Scientist: The target is a bacterial DNA topoisomerase type IA zinc finger domain-containing protein, or possibly one domain of it: MTETCDKCGGPMKVKRGRFGKFLACANYPQCKSVKPLTTGVACPEPGCTGQLTSRRTKRGKAFYSCSRYPDCKYAIWNKPVKQKCDGCGAPFLVEKYTKAKGAHLACPKCKWEPPKAGEAKP

The starting nanobody, numbered sequentially along the chain, is: QVQLVESGGGLVRPGGSLRLSCAASGSTSDIIIAGWYRQAPGKQRELVARIAHEPLEEYADSVKGRFTISRDNAKNAVYLQMNSLKPEDTAVYYCNAIELRGYAIEYWGQGTQVTVSS

In silico complex, binder last:
């Protein structure tokens, strides 16, 4: 990921914070600009050129929204993963957790779930 | 500043229906995720349903097939149609919204009581 700081024109760097990764200006502390980290997953809205970005509310709730906001207002609450849905052809799956299944992937559209064939289980 | 006000709660017999409404007021047009949560006495607040920009919807397993979330962006309103109500649906229901305008702010309503009882 290559990003340019909107405030000072310098490069952005990936940093880790309490609630995950984000982009911060390399000219810190002189420039304290930060941006959400893109997920690498293309926004699914027809004709949209944006990517889904990781965001948090002030109180720490995670969600994912299009980098072209406000021109594109697509948003979702689960982390997108760059893997096509075999059920309906959707361009990405999302990470979910339930007590019954533990961590798993599911299609946000048709709810298809990939098999657990990649698991090294007994 | 956004204010969320719920209405439509009340007492209903098992098998009955209620429709909850949540009105958002204030100077904003950019609610990107809205939803309904509930809290029964002695329990943690839990997600019931939520809806995003495109009508992307999620429901708790316990309410799938019985509850329907919807929104009306022109009215800044979110609705929860609750059918086939059960005593275990008894709770205070809270409207929730995430507004995005440079940074993200989460808002909560005051809650509306839903009681399902014989």
């Amino acid at each position: 990921m290559t990003e340019t700081c909107d405030k000072c024109g310098g490069p952005m760097k990936v940093k880790r914070g309490r609630f995950g990764k984000f982009l911060a200006c390399a000219n810190y502390p002189q420039c304290k600009s930060v941006k959400p980290l893109t997920t690498g997953v293309a926004c699914p809205e027809p004709g949209c050129t944006g990517q889904l970005t990781s965001r948090r509310t002030k109180r720490g709730k995670a969600f994912y929204s299009c980098s072209r906001y406000p021109d594109c207002k697509y948003a979702i609450w689960n982390k997108p993963v760059k893997q096509k849905c075999d059920g309906c052809g959707a361009p990405f799956l999302v990470e979910k957790y339930t007590k019954a299944k533990g961590a798993h992937l599911a299609c946000p559209k048709c709810k298809w779930e990939p098999p657990k064939a990649g698991e090294a289980k007994p | 500043q956004v204010q969320l006000v719920e209405s439509g709660g009340g007492l209903v017999r098992p098998g009955g229906s209620l429709r909850l409404s949540c009105a958002a007021s204030g100077s904003t047009s950019d609610i990107i995720i809205a939803g309904w949560y509930r809290q029964a006495p002695g329990k943690q607040r839990e997600l019931v349903a939520r809806i995003a920009h495109e009508p992307l919807e999620e429901y708790a397993d316990s309410v799938k097939g019985r509850f329907t979330i919807s929104r009306d962006n022109a009215k800044n309103a979110v609705y929860l149609q609750m059918n086939s109500l059960k005593p275990e649906d008894t709770a205070v229901y809270y409207c929730n919204a995430i507004e995005l305008r440079g940074y993200a702010i989460e808002y909560w309503g005051q809650g509306t009581q839903v009681t399902v009882s014989s």

Every structure and binding outcome here is computed rather than measured.

In the binder's CDR1, I33 packs against the target's F63, A75 and W77. Does I33F compromise binding relative to the starting design?

Colleague: Yes, predicted binding is weaker. The phenylalanine keeps those partners and adds the target's I76, but hydrogen bonds from binder D30 to target Y69 and from binder N96 to target K61 disappear. The larger ring may nudge the surrounding interface out of place. The starting design remains the incumbent.

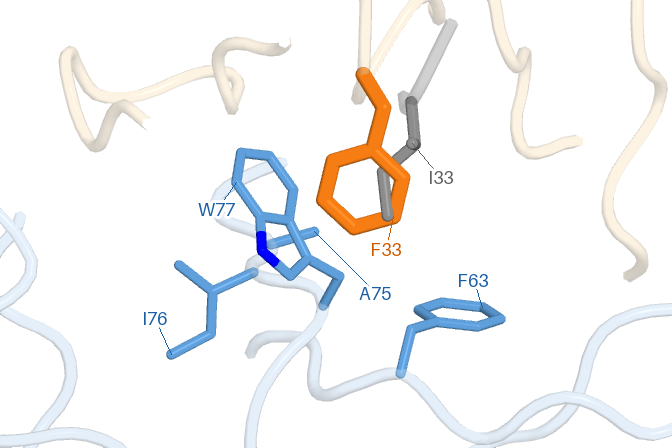
I33F beside target F63, A75, I76 and W77, with the old side chain gray, the new one orange and target residues blue. In every panel, a dashed line is a polar contact in that particular model; a bond that most other predictions lack is treated as absent in the text.

Scientist: In CDR2, E54 lies against the target's E45, and E57 only grazes its W77 and K111. Does I33F+E54T+E57T leave binding unchanged?

Colleague: No, predicted binding goes up, and this variant becomes the incumbent. Binder T54 packs on target Y74, and the backbone of binder T57 hydrogen-bonds to target K111. Removing the repulsion between neighboring glutamates plausibly helps. Since I33F alone fares worse, the gain probably comes from the threonines or their interplay with F33, though their shares can't be separated.

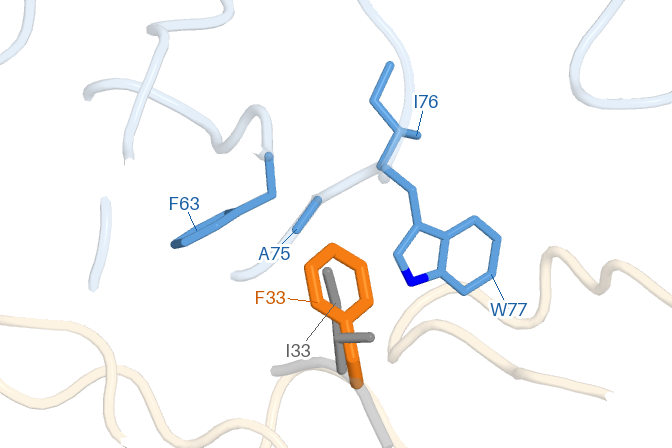
I33F with target F63, A75, I76 and W77.

Scientist: Binder I51 makes only glancing contact with target W77. Does I51P improve binding?

Colleague: No, the prediction is far worse, with no reliable bound arrangement. Proline restricts the backbone and lacks an amide hydrogen, so it may distort the strand leading into CDR2.

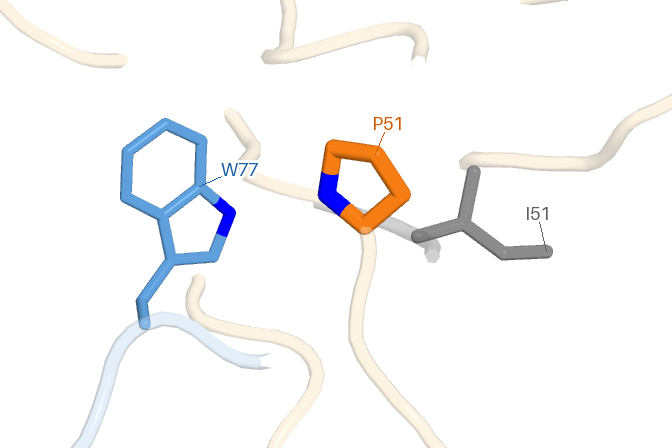
I51P near target W77.

Scientist: Binder F33 sits on the target's F63, A75, I76 and W77, T54 rests on its Y74, and R101 in CDR3 has no consistent partner. Would F33Y+T54W+R101G hurt how this binder sticks?

Colleague: Yes, it's predicted to hurt badly, and no dependable complex emerges. A hydroxyl in a hydrophobic patch, a bulky tryptophan or a looser CDR3 could each be responsible.

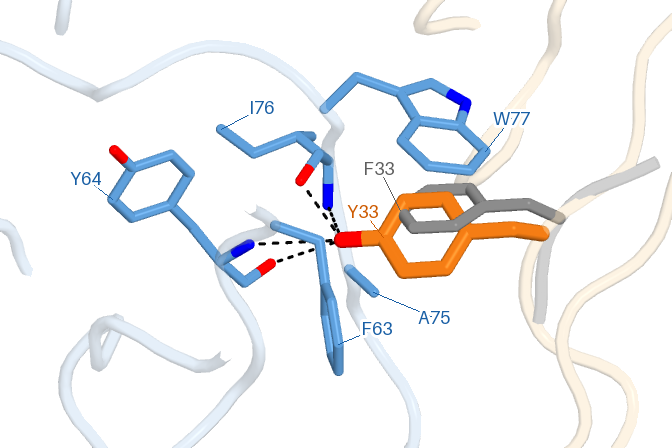
F33Y with target F63, Y64, A75, I76 and W77.

Scientist: Binder R50 lies against target W77. With R50Y, is binding tightened or loosened?

Colleague: Loosened considerably, by the look of the prediction. Tyrosine still touches W77, but binder A52 loses its hold on that ring, and new contacts elsewhere don't compensate. A rigid aromatic may fit there less well than a flexible chain. The incumbent keeps R50.

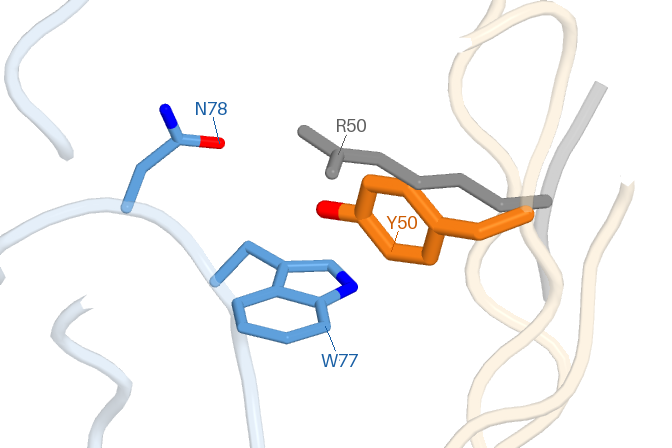
R50Y with target W77 and N78.

Scientist: Besides R50 on target W77, the binder has H53 on target K73 and I98 brushing target T57. Does R50M+H53Q+I98Y compromise binding relative to the incumbent?

Colleague: No, it's predicted to match it, so the incumbent stays. M50 and Q53 keep the same partners, and Y98 packs on the target's T57 and W77, while binder A52 again leaves W77. A flexible, uncharged chain may be enough at position 50, although gains and losses could be cancelling.

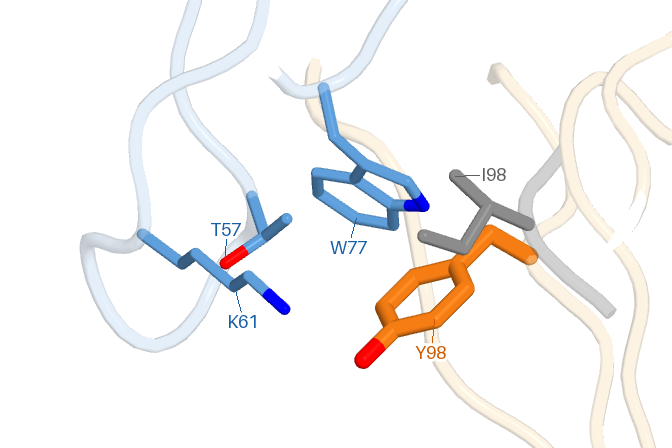
I98Y with target T57, K61 and W77.

Scientist: Binder L56 packs against the target's Y74 and P108. Does L56F leave binding unchanged?

Colleague: No, computed binding goes down sharply. The ring keeps P108 but leaves Y74 for the target's N78, V94 and K96. Binder H53 loses target K73, and binder T57 loses its bond to target K111. The ring apparently needs a different berth, pulling CDR2 off its other contacts.

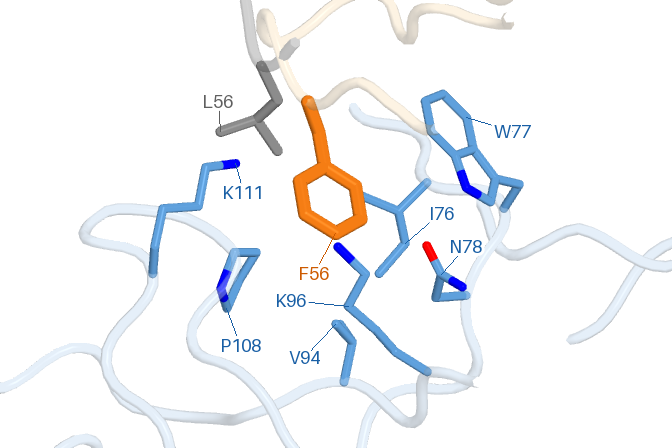
L56F among target I76, W77, N78, V94, K96, P108 and K111.

Scientist: Binder H53 rests on target K73. Does H53Y improve binding?

Colleague: Yes, according to the prediction, and H53Y joins the incumbent. Tyrosine also packs on K73, and its broader face may suit the lysine's long hydrocarbon stretch and positive tip. Farther away, binder A104 regains a backbone hydrogen bond with target K58, which may contribute too.

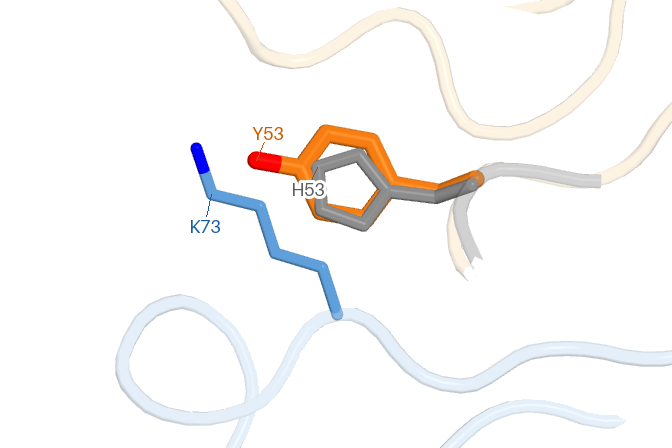
H53Y beside target K73.

Scientist: With Y53 in place, binder L56 still touches target Y74 and P108. Would L56Y hurt binding?

Colleague: Yes, it's expected to hurt a great deal. Tyrosine packs on the target's I76, W77 and P108 and hydrogen-bonds to its N78, but gives up Y74. Both aromatic replacements abandon that residue, suggesting that leucine's shape matters more than additional contacts.

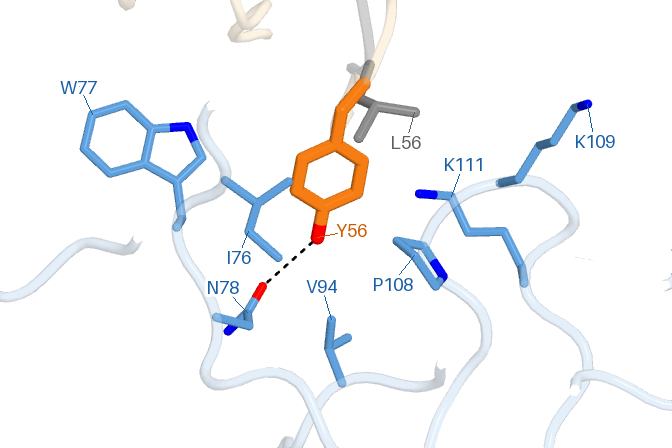
L56Y among target I76, W77, N78, V94, P108, K109 and K111.

Scientist: Binder Y53 covers target K73, L56 spans target Y74 and P108, and E58 packs on target W77 while forming a salt bridge with target K96. With Y53S+L56G+E58D, is binding tightened or loosened?

Colleague: Greatly loosened, going by the prediction. S53 hydrogen-bonds to the backbone of K73, but G56 has no lasting contact, and D58 hardly reaches the target's N78 and K96. Every side chain shrinks, so lost packing and the lost salt bridge are likely causes, with no single mutation isolated.

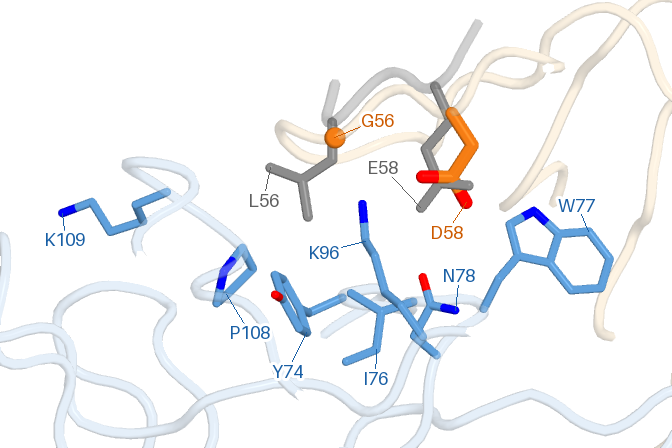
E58D and L56G with target Y74, I76, W77, N78, K96, P108 and K109.

Scientist: In CDR3, G102 just skims target R55. Does G102D compromise binding relative to the incumbent?

Colleague: No, the two are predicted to be about equal, and G102 stays. Aspartate is also only marginally in touch with R55 and forms no salt bridge. It is probably too peripheral for its charge to matter.

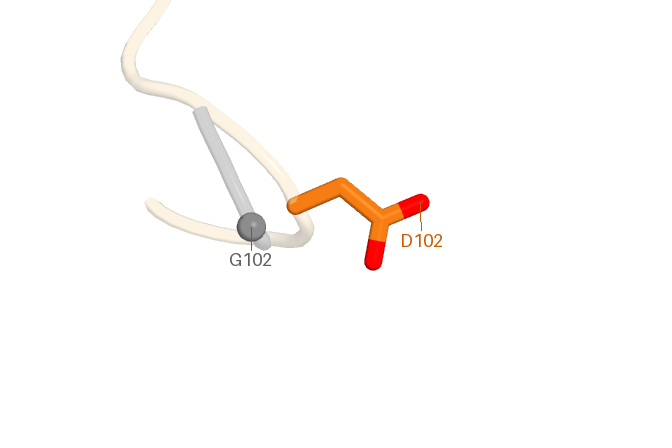
G102D, with no target residue close enough to be drawn.

Scientist: Binder A52 is tucked against target W77. Does A52Y leave binding unchanged?

Colleague: No, predicted binding falls steeply, and the binder finds no convincing placement. Where a methyl group already reaches the tryptophan, there is probably no room for a ring.

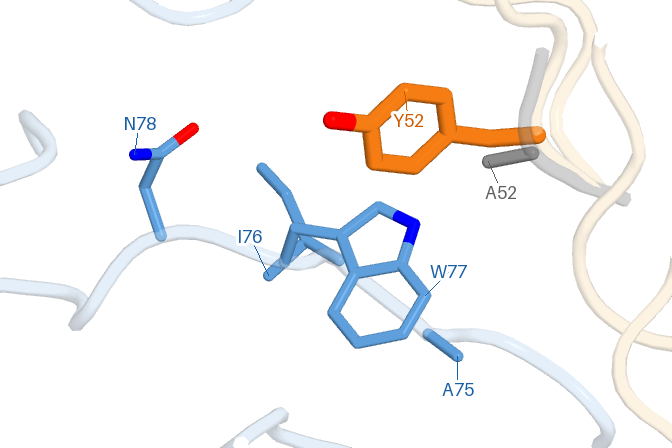
A52Y with target A75, I76, W77 and N78.

Scientist: Binder R50 packs on target W77, and I51 grazes it. L100 packs on target R55 and Y69, with its backbone hydrogen-bonded to Y69. Does R50G+I51L+L100Y improve binding?

Colleague: No, it makes predicted binding much worse. Y100 packs on the target's F63, S65, Y69 and A75 and hydrogen-bonds to S65, but G50 and L51 make no stable contact. The binder shifts, and its T54, T57 and E58 lose their contacts with target Y74, K111 and W77, respectively. Either the gap at position 50 or the bulk at 100 could drive that movement, and I51L can't be excluded.

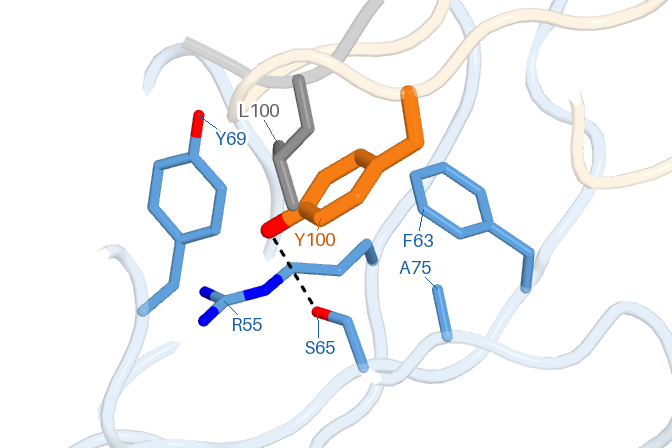
L100Y with target R55, F63, S65, Y69 and A75.

Scientist: Back at binder A52, which touches target W77, would A52S hurt binding?

Colleague: No, the prediction says it should help, actually, and A52S enters the incumbent. Serine is small enough to keep the packing on W77. No new hydrogen bond to the target appears, so the contacts don't explain the gain.

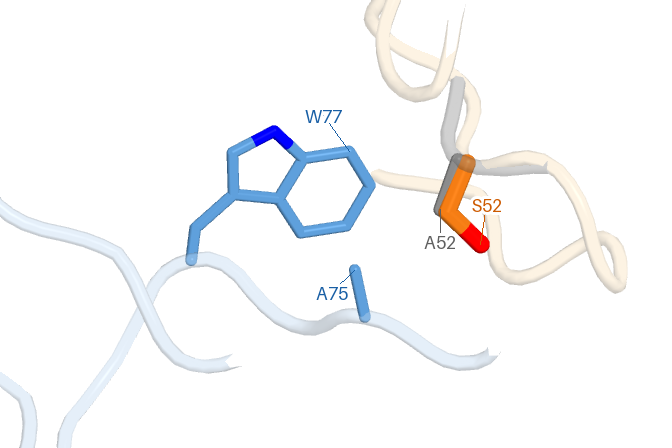
A52S beside target A75 and W77.

Scientist: Binder L100 still packs on target R55 and Y69 and bonds to Y69 through its backbone. With L100G, is binding tightened or loosened?

Colleague: Seemingly neither in the prediction, so L100 stays. The side-chain packing goes, but backbone hydrogen bonds form from binder G100 and G102 to target R55, from R101 to target Y69, and from Y103 to target K58. The more flexible loop may make up for the leucine that way.

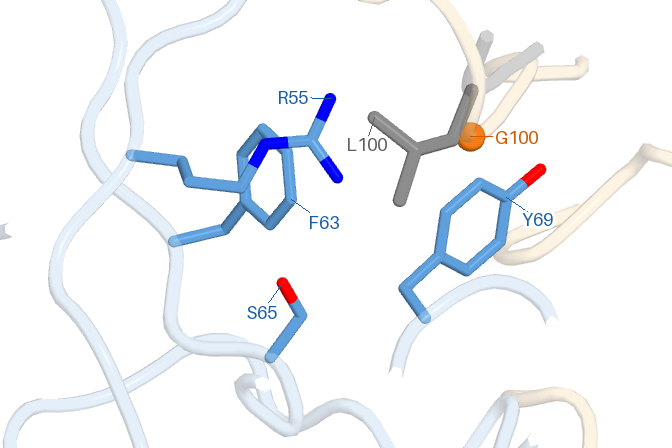
L100G with target R55, F63, S65 and Y69.

Scientist: Binder Y103 has no persistent contact with the target. Does Y103P compromise binding relative to the incumbent?

Colleague: No, predicted binding is about level, and the incumbent stands. Proline makes no regular contact either, while binder G102 gains a backbone hydrogen bond to target R55. This part of the loop seems able to accommodate proline's constraint.

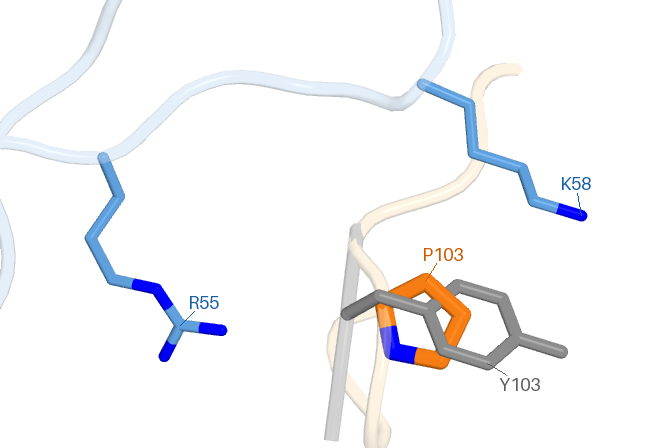
Y103P near target R55 and K58.

Scientist: Which design is best overall?

Colleague: The one carrying I33F+A52S+H53Y+E54T+E57T. It is predicted to bind far better than the start, with a confidently modelled interface.

Its sequence is: QVQLVESGGGLVRPGGSLRLSCAASGSTSDIIFAGWYRQAPGKQRELVARISYTPLTEYADSVKGRFTISRDNAKNAVYLQMNSLKPEDTAVYYCNAIELRGYAIEYWGQGTQVTVSS

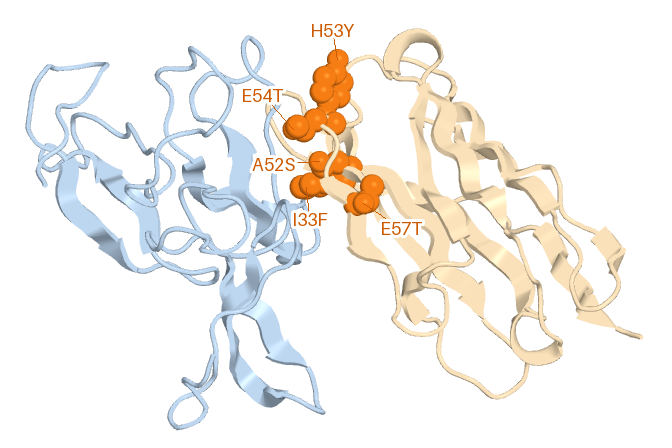
The final complex, with the target pale blue, the binder pale orange and side chains that differ from the start as orange spheres.

Scientist: What does this target want from a binder?

Colleague: The predictions favor a close fit around the target's W77 and the neighboring F63, A75 and I76. Binder F33 covers that patch, although it succeeds only alongside the threonines. Around W77, they favor a long, flexible chain at binder position 50, a small one at 52, preferably serine, and glutamate at 58, which also reaches target K96.

Along the rest of CDR2, they favor tyrosine at 53 against target K73 and leucine at 56 between target Y74 and P108. Neutral threonines work together at 54, near target E45 and Y74, and at 57, whose backbone meets target K111.

At the edges, binder D30 and E106 pair with target K73 and K61, and A104 makes a backbone bond with target K58, though none of these is mutated. Binder positions 100, 102 and 103 tolerate the single changes tried, without predicted gain. The things to avoid are aromatic rings at 50, 52 or 56, proline at 51, and trimming several CDR2 contact residues at once.